This site asks a binder to cover oily aromatic and aliphatic side chains while also accommodating the acidic groups and exposed backbone beside them. Burying nonpolar surface is generally favorable, but a polar group stripped of water needs a new partner. The target is an HPr-rel-A system PqqD family protein from Bacteroidota, possibly a single domain of it, and the binder is a nanobody.

Target sequence: MKITEDIKISDNGFVFNSRTGDSFNLNPFALELMKNIEAEKSFDQIKTEVMEKYDIDDLSFEKDFYEFCALLKHHQIVLQDNPLDFK

Starting nanobody: EVQLVESGGGLVQPGGSLRLSCAASGFSFEIFGMSWVRQAPGKGLEWIGRIWNDDITDYNPSLESLVTISRDNSKNTLYLQMNSLRAEDTATYYCARESFFYSEDPIEGLDYWGQGTTVTVSS

Co-folded model of the target and the binder:
Amino acid sequence: MKITEDIKISDNGFVFNSRTGDSFNLNPFALELMKNIEAEKSFDQIKTEVMEKYDIDDLSFEKDFYEFCALLKHHQIVLQDNPLDFK
Amino acid sequence: EVQLVESGGGLVQPGGSLRLSCAASGFSFEIFGMSWVRQAPGKGLEWIGRIWNDDITDYNPSLESLVTISRDNSKNTLYLQMNSLRAEDTATYYCARESFFYSEDPIEGLDYWGQGTTVTVSS
Repeated sequence: MKITEDIKISDNGFVFNSRTGDSFNLNPFALELMKNIEAEKSFDQIKTEVMEKYDIDDLSFEKDFYEFCALLKHHQIVLQDNPLDFK
Repeated sequence: EVQLVESGGGLVQPGGSLRLSCAASGFSFEIFGMSWVRQAPGKGLEWIGRIWNDDITDYNPSLESLVTISRDNSKNTLYLQMNSLRAEDTATYYCARESFFYSEDPIEGLDYWGQGTTVTVSS
């Protein structure tokens, strides 16, 4: 999964999509996820780090992460594959 | 399935205090922001405030002195403390989950809502 070149992300979570002209804000956790995706971490690396920081279960995180990635596609932040295709 | 269940509503005298709870299930509570919203009888929705997953809070300026939002991630529970209650605070109070993406309209970013708990402030 790759973030398009049209996306600008502020340190405070403000996002501007120059392709669509849309802007929005990421919650603090979503901003953390976006930084990990920009760093090209795998789903397994992201999950390991999240589960070390938060007391959440595996299946709930997987569902919530899929939901996040669907939002990324909806806002045209990513133009390609479902992130749960990380194998 | 995402479920939010509010509790703690009831009758309280003017000047009194009340703490509402919201029990969350079906999602990773600890990684989502949460909000409280109220609706007085015959009125529109009024956003009260939110708490992010890093415990930073944002409040409706008109209510900031009267309310405190907190969370207990070990119990998957959101709280609303209300003080110095007035008759105009009579409303149904809802908890709601913040989407990962939010906008300047604080209600627009709320994706799941509880059924509400009713607070009546009366002598």

All structures and effects on binding described here are computed, not measured in a laboratory. Residues are numbered sequentially along each chain, without an antibody numbering scheme. Target residues are always labelled as such; all others belong to the binder, whose binding loops are CDR1, CDR2 and CDR3. Each candidate is made from and compared with the parent sequence, the best design so far.

## Candidate 1: positions 28 and 54

In CDR1, S28 lies against target I56 and hydrogen bonds to target D64. In CDR2, D54 touches target P28. What do S to L at position 28 and D to E at position 54 do to affinity?

Result: They lower predicted affinity, and the parent sequence stays. No reliable bound arrangement emerges. Losing the serine hydroxyl may matter, but neither swap is tested alone.

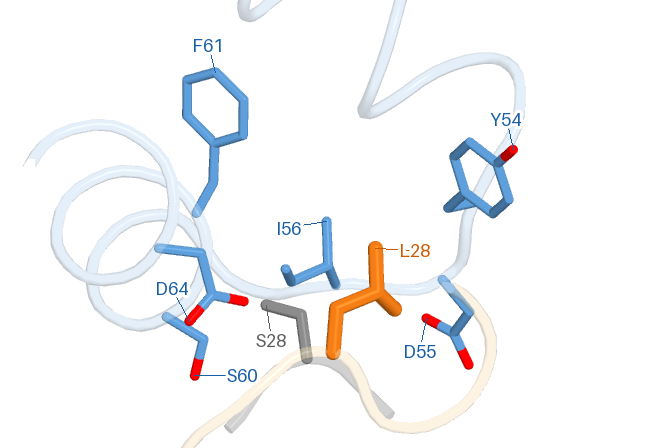
S to L at position 28, with the old side chain gray, the new one orange, and target residues, including I56 and D64, blue. Here and below, any dashes link polar atoms that lie close in one sampled model; the text goes by what most predictions agree on, which may be fewer bonds.

## Candidate 2: positions 32 and 101

F32 in CDR1 rests on target D64, while F101 in CDR3 sits among target F24, L26, F68, L71, L72, H75 and I77. Are F to V at position 32 and F to P at position 101 harmful or helpful?

Result: Very harmful, the prediction suggests, and both are dropped. The binder cannot be placed with confidence. Proline may distort CDR3 where it meets this largely hydrophobic pocket, though valine could also contribute.

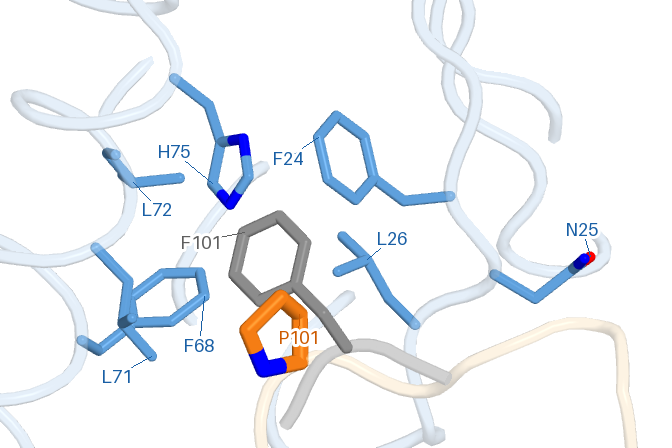
F to P at position 101, with target F24, L26, F68 and L71.

## Candidate 3: positions 58 and 103

D58 in CDR2 has no lasting target contact, and S103 in CDR3 only grazes target N25. Would D to G at position 58 and S to T at position 103 improve on the parent sequence?

Result: Yes, a predicted improvement, and both swaps carry forward. G58 also lacks a lasting contact, and T103 just brushes target F24. The contacts do not explain the gain.

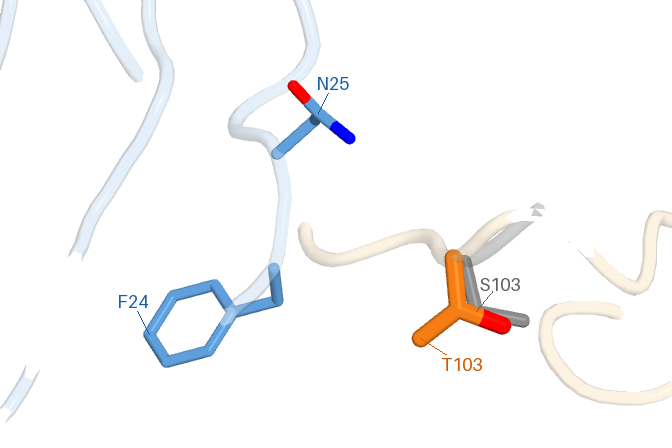
S to T at position 103, with target F24 and N25.

## Candidate 4: positions 97 and 101

In CDR3, R97 forms a salt bridge with target E67, and F101 occupies the hydrophobic pocket. Do R to N at position 97 and F to M at position 101 damage binding?

Result: They do; modelled binding suffers, and neither is kept. N97 makes no steady contact, while M101 stays in the pocket but loses target F68 and I77. The missing salt bridge is a plausible cause, although the two effects cannot be separated.

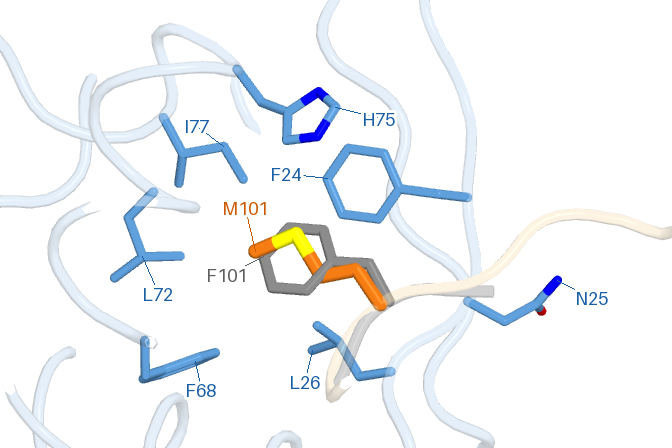
F to M at position 101, with target F24, L26, F68 and I77.

## Candidate 5: positions 30 and 32

In CDR1, E30 touches target Y54 and hydrogen bonds to the backbone of target D55, while F32 meets target D64. Is binding up, down or flat after E to R at position 30 and F to L at position 32?

Result: Down in the prediction, so the parent sequence stands. R30 keeps the hydrogen bond, trades target Y54 for target I56 and adds a salt bridge to target D55. L32 only skims target N27 and D64. Reduced packing may outweigh the new charge pair.

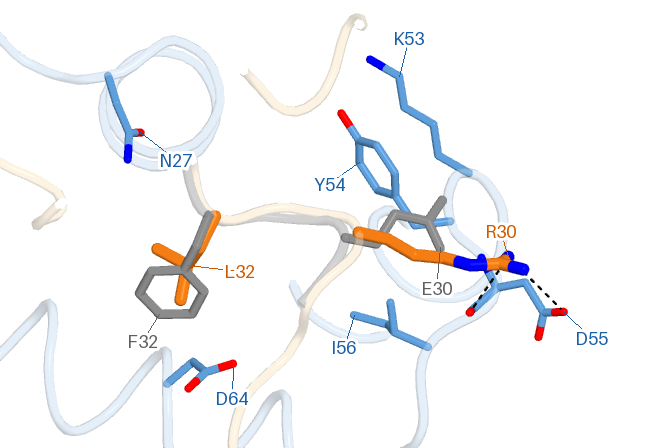
E to R at position 30 and F to L at position 32, with target Y54, D55 and D64.

## Candidate 6: positions 31 and 97

I31 in CDR1 nestles against target F29 and Y54, and R97 pairs with target E67. What do I to D at position 31 and R to Q at position 97 do to affinity?

Result: They sharply lower expected affinity and are discarded. There is no dependable complex to inspect. Putting a carboxylate beside aromatic rings while removing a positive charge probably suits this oily, acidic surface poorly.

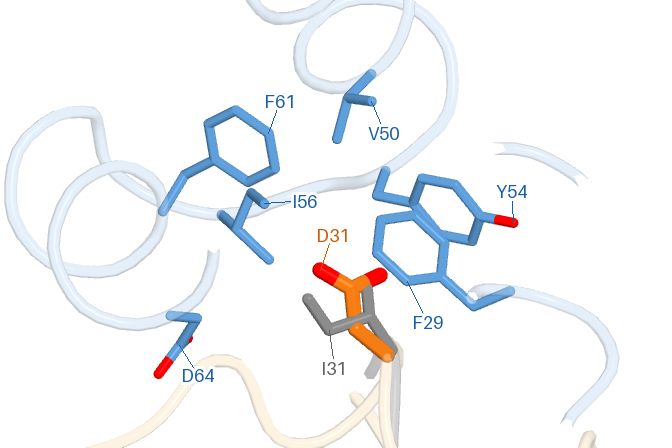
I to D at position 31, overlaid on the parent's pose, with target F29, Y54 and F61.

## Candidate 7: positions 100 and 101

F100 in CDR3 contacts target F29, A30, F68 and L71 and shares a backbone hydrogen bond with target N27. F101 fills the neighboring pocket. Are F to L at position 100 and F to V at position 101 harmful or helpful?

Result: Harmful to predicted binding, so neither stays. L100 retains the backbone bond but packs only against target F68, and V101 loses target L26, L72 and I77. Shrinking both side chains together likely leaves too much nonpolar surface uncovered.

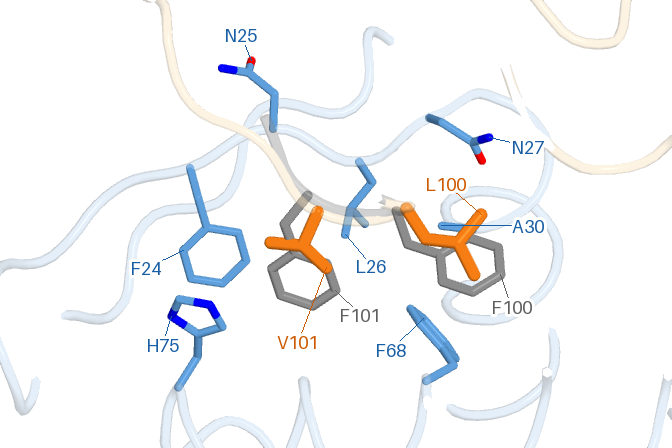
F to L at position 100 and F to V at position 101, with target F24, N27 and F68.

## Candidate 8: positions 31 and 101

I31 leans on target F29 and Y54, and F101 reaches the pocket around target F24 and L71. Would I to L at position 31 and F to N at position 101 improve on the parent sequence?

Result: No, a large computed setback, and both are rejected. The binder's placement is uncertain. Polar asparagine in an oily pocket is the likelier culprit, though leucine's different shape may also cost something.

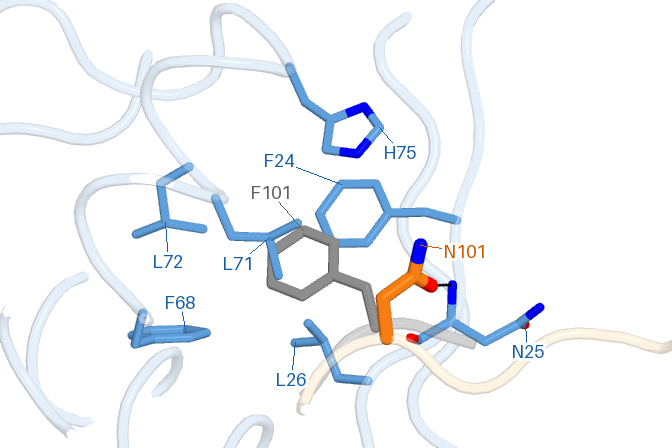
F to N at position 101, with target F24, L26, L71 and H75.

## Candidate 9: positions 30 and 101

E30 contacts target Y54 and the backbone of target D55, while F101 spans the hydrophobic pocket. Do E to A at position 30 and F to I at position 101 damage binding?

Result: They don't; predicted binding improves, and this becomes the parent sequence. Binder A30 only brushes target Y54, D55 and I56, while I101 touches target F24, L71 and H75. The reduced contacts do not explain the gain. Perhaps removing a negative charge near target D55 helps while isoleucine covers enough of the pocket, but neither swap can be credited alone.

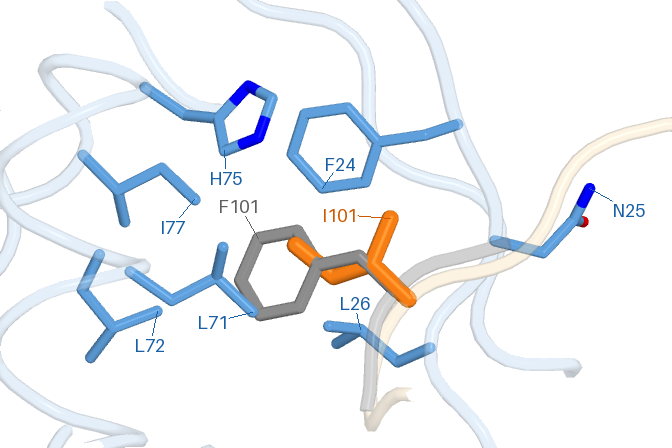
F to I at position 101, with target F24, L71 and H75.

## Candidate 10: positions 28 and 53

S28 now touches target I56 and hydrogen bonds to target D64 and the backbone of target F61. N53 in CDR2 hydrogen bonds to target Y54. Is binding up, down or flat after S to I at position 28 and N to M at position 53?

Result: Far down, as modelled, and neither is retained. I28 lies against target I56, S60 and D64, keeping its backbone bond to the last, and M53 meets target P28, F29 and Y54. The added packing apparently cannot replace the lost side-chain hydrogen bonds.

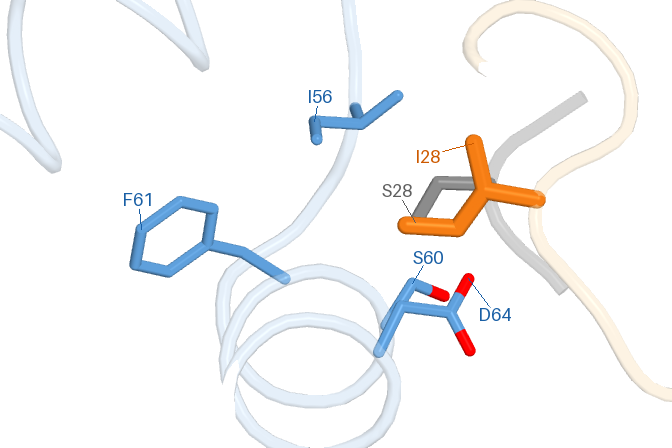
S to I at position 28, with target I56, S60, F61 and D64.

## Candidate 11: positions 52 and 102

W52 in CDR2 covers target N27 and P28. Y102 in CDR3 runs along target N25, L26 and N27, with a backbone hydrogen bond to the first. What do W to M at position 52 and Y to Q at position 102 do to affinity?

Result: They leave predicted affinity about unchanged, and the parent sequence stays. M52 still touches target P28, and Q102 keeps the backbone bond and contact with target L26 and N27. Long, flexible side chains seem able to stand in for these rings.

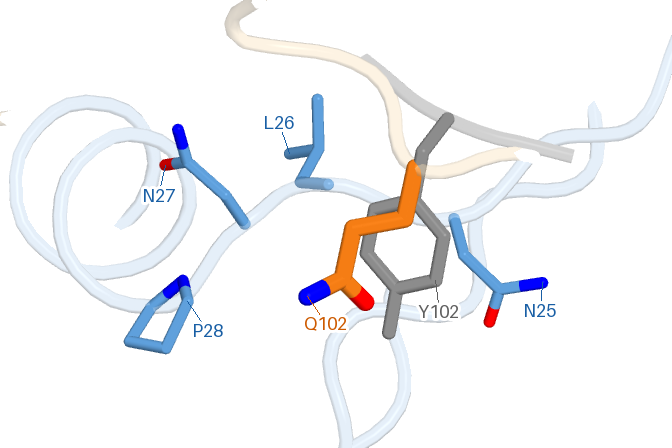
Y to Q at position 102, with target N25, L26, N27 and P28.

## Candidate 12: position 99

S99 in CDR3 hydrogen bonds through its backbone to target N27. Is S to L at position 99 harmful or helpful?

Result: Helpful, according to the prediction, and the swap joins the parent sequence. L99 itself hardly touches target N27, but N53 regains packing and a hydrogen bond with target F29, and I101 reaches target L26. The benefit may be indirect, through a small shift in how the loops sit.

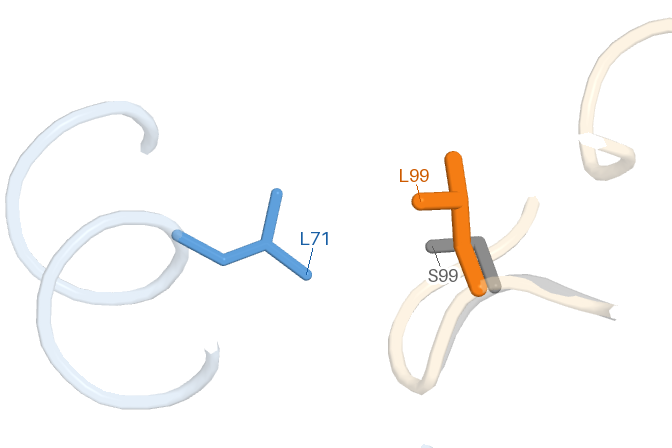
S to L at position 99, with target L71.

## Candidate 13: positions 30 and 54

Binder A30 now rests on target Y54, and binder D54 on target P28. Would A to L at position 30 and D to F at position 54 improve on the parent sequence?

Result: No, a major predicted setback, and both are dropped. L30 and F54 each contact target Y54, and L30 also meets target I56. Meanwhile, I31 loses target Y54, and S28 loses target I56 and F61. The added bulk may push CDR1 out of place.

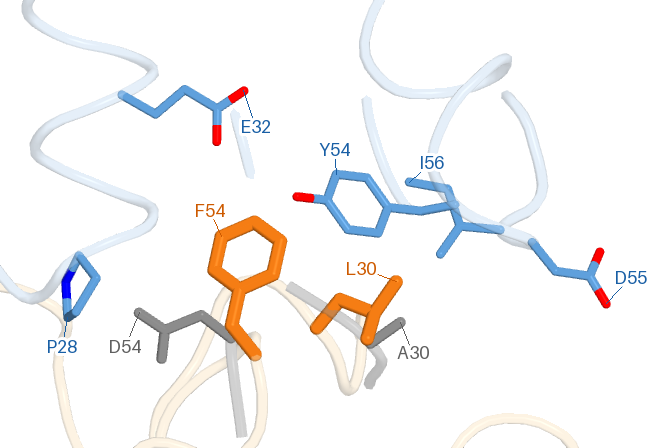
A to L at position 30 and D to F at position 54, with target P28, Y54 and I56.

## Candidate 14: position 102

Y102 lies along target N25, L26 and N27. Does Y to T at position 102 damage binding?

Result: It does; computed binding suffers, so tyrosine stays. T102 preserves the backbone bond to target N25 but loses its packing, although L99 and I101 gain pocket contacts. Since glutamine is tolerated in candidate 11, threonine is probably too short to cover this stretch.

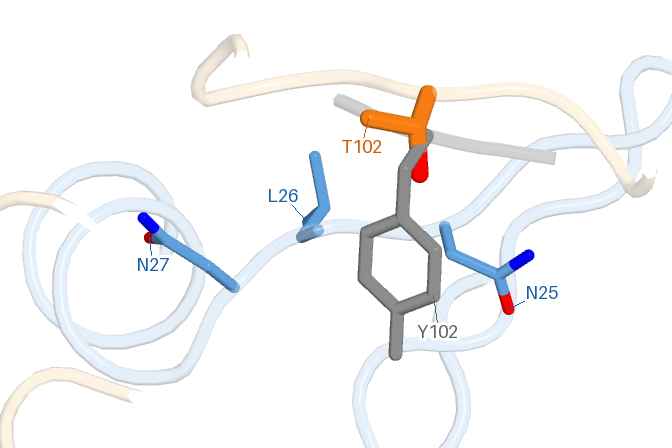
Y to T at position 102, with target N25, L26 and N27.

## Candidate 15: position 26

G26 in CDR1 makes only glancing contact with target K63. Is binding up, down or flat after G to R at position 26?

Result: Roughly flat in the prediction, and the swap is not adopted. R26 finds no steady partner on the target, suggesting that it lies outside the working interface.

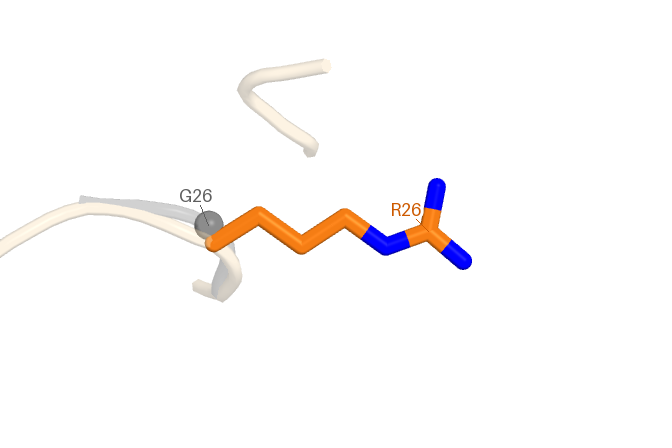
G to R at position 26, with no target residue near enough to draw.

## Candidate 16: positions 28 and 99

S28 touches target I56 and hydrogen bonds to target F61 and D64, while L99 grazes target N27. What do S to M at position 28 and L to I at position 99 do to affinity?

Result: They greatly lower predicted affinity, and the parent sequence stands. No trustworthy arrangement is found. Methionine cannot reproduce the serine hydroxyl's bonds, which fits the earlier losses at position 28, though isoleucine may also disturb CDR3.

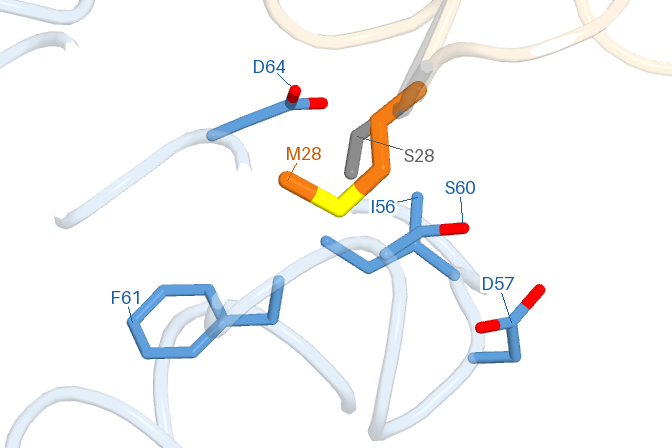
S to M at position 28, with target I56, F61 and D64.

## What this target wants

The best design is candidate 12, which is predicted to bind far better than the start. It carries E to A at position 30, D to G at position 58, S to L at position 99, F to I at position 101 and S to T at position 103.

Final sequence: EVQLVESGGGLVQPGGSLRLSCAASGFSFAIFGMSWVRQAPGKGLEWIGRIWNDDITGYNPSLESLVTISRDNSKNTLYLQMNSLRAEDTATYYCARELFIYTEDPIEGLDYWGQGTTVTVSS

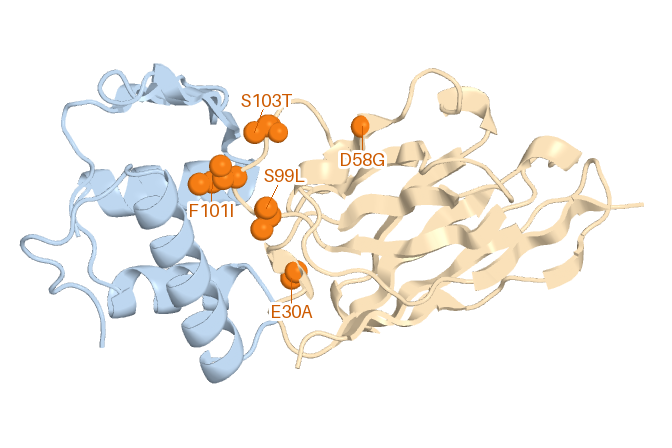
The final complex, with the target pale blue, the binder pale orange and side chains that differ from the start as orange spheres.

The predictions favor a CDR3 that pairs its backbone with target N25 and N27 and covers the adjoining hydrophobic surface. That means phenylalanine at position 100, a substantial nonpolar residue such as isoleucine at 101, and a side chain with reach at 102. Leucine at 99 is the only improvement shown by a lone swap, and R97 supplies a countercharge for target E67.

In CDR1, they favor a small hydrogen-bonding serine at 28, alanine at 30, and hydrophobic packing from I31 and F32. CDR2 adds hydrogen bonds through N53 and covers target P28 with positions 52 and 54.

The predictions argue against bulky nonpolar residues at 28, proline or asparagine at 101, a short side chain at 102, loss of the charge at 97, and enlarging 30 and 54 together. Most of these warnings come from paired swaps, so the role of each single position remains an inference.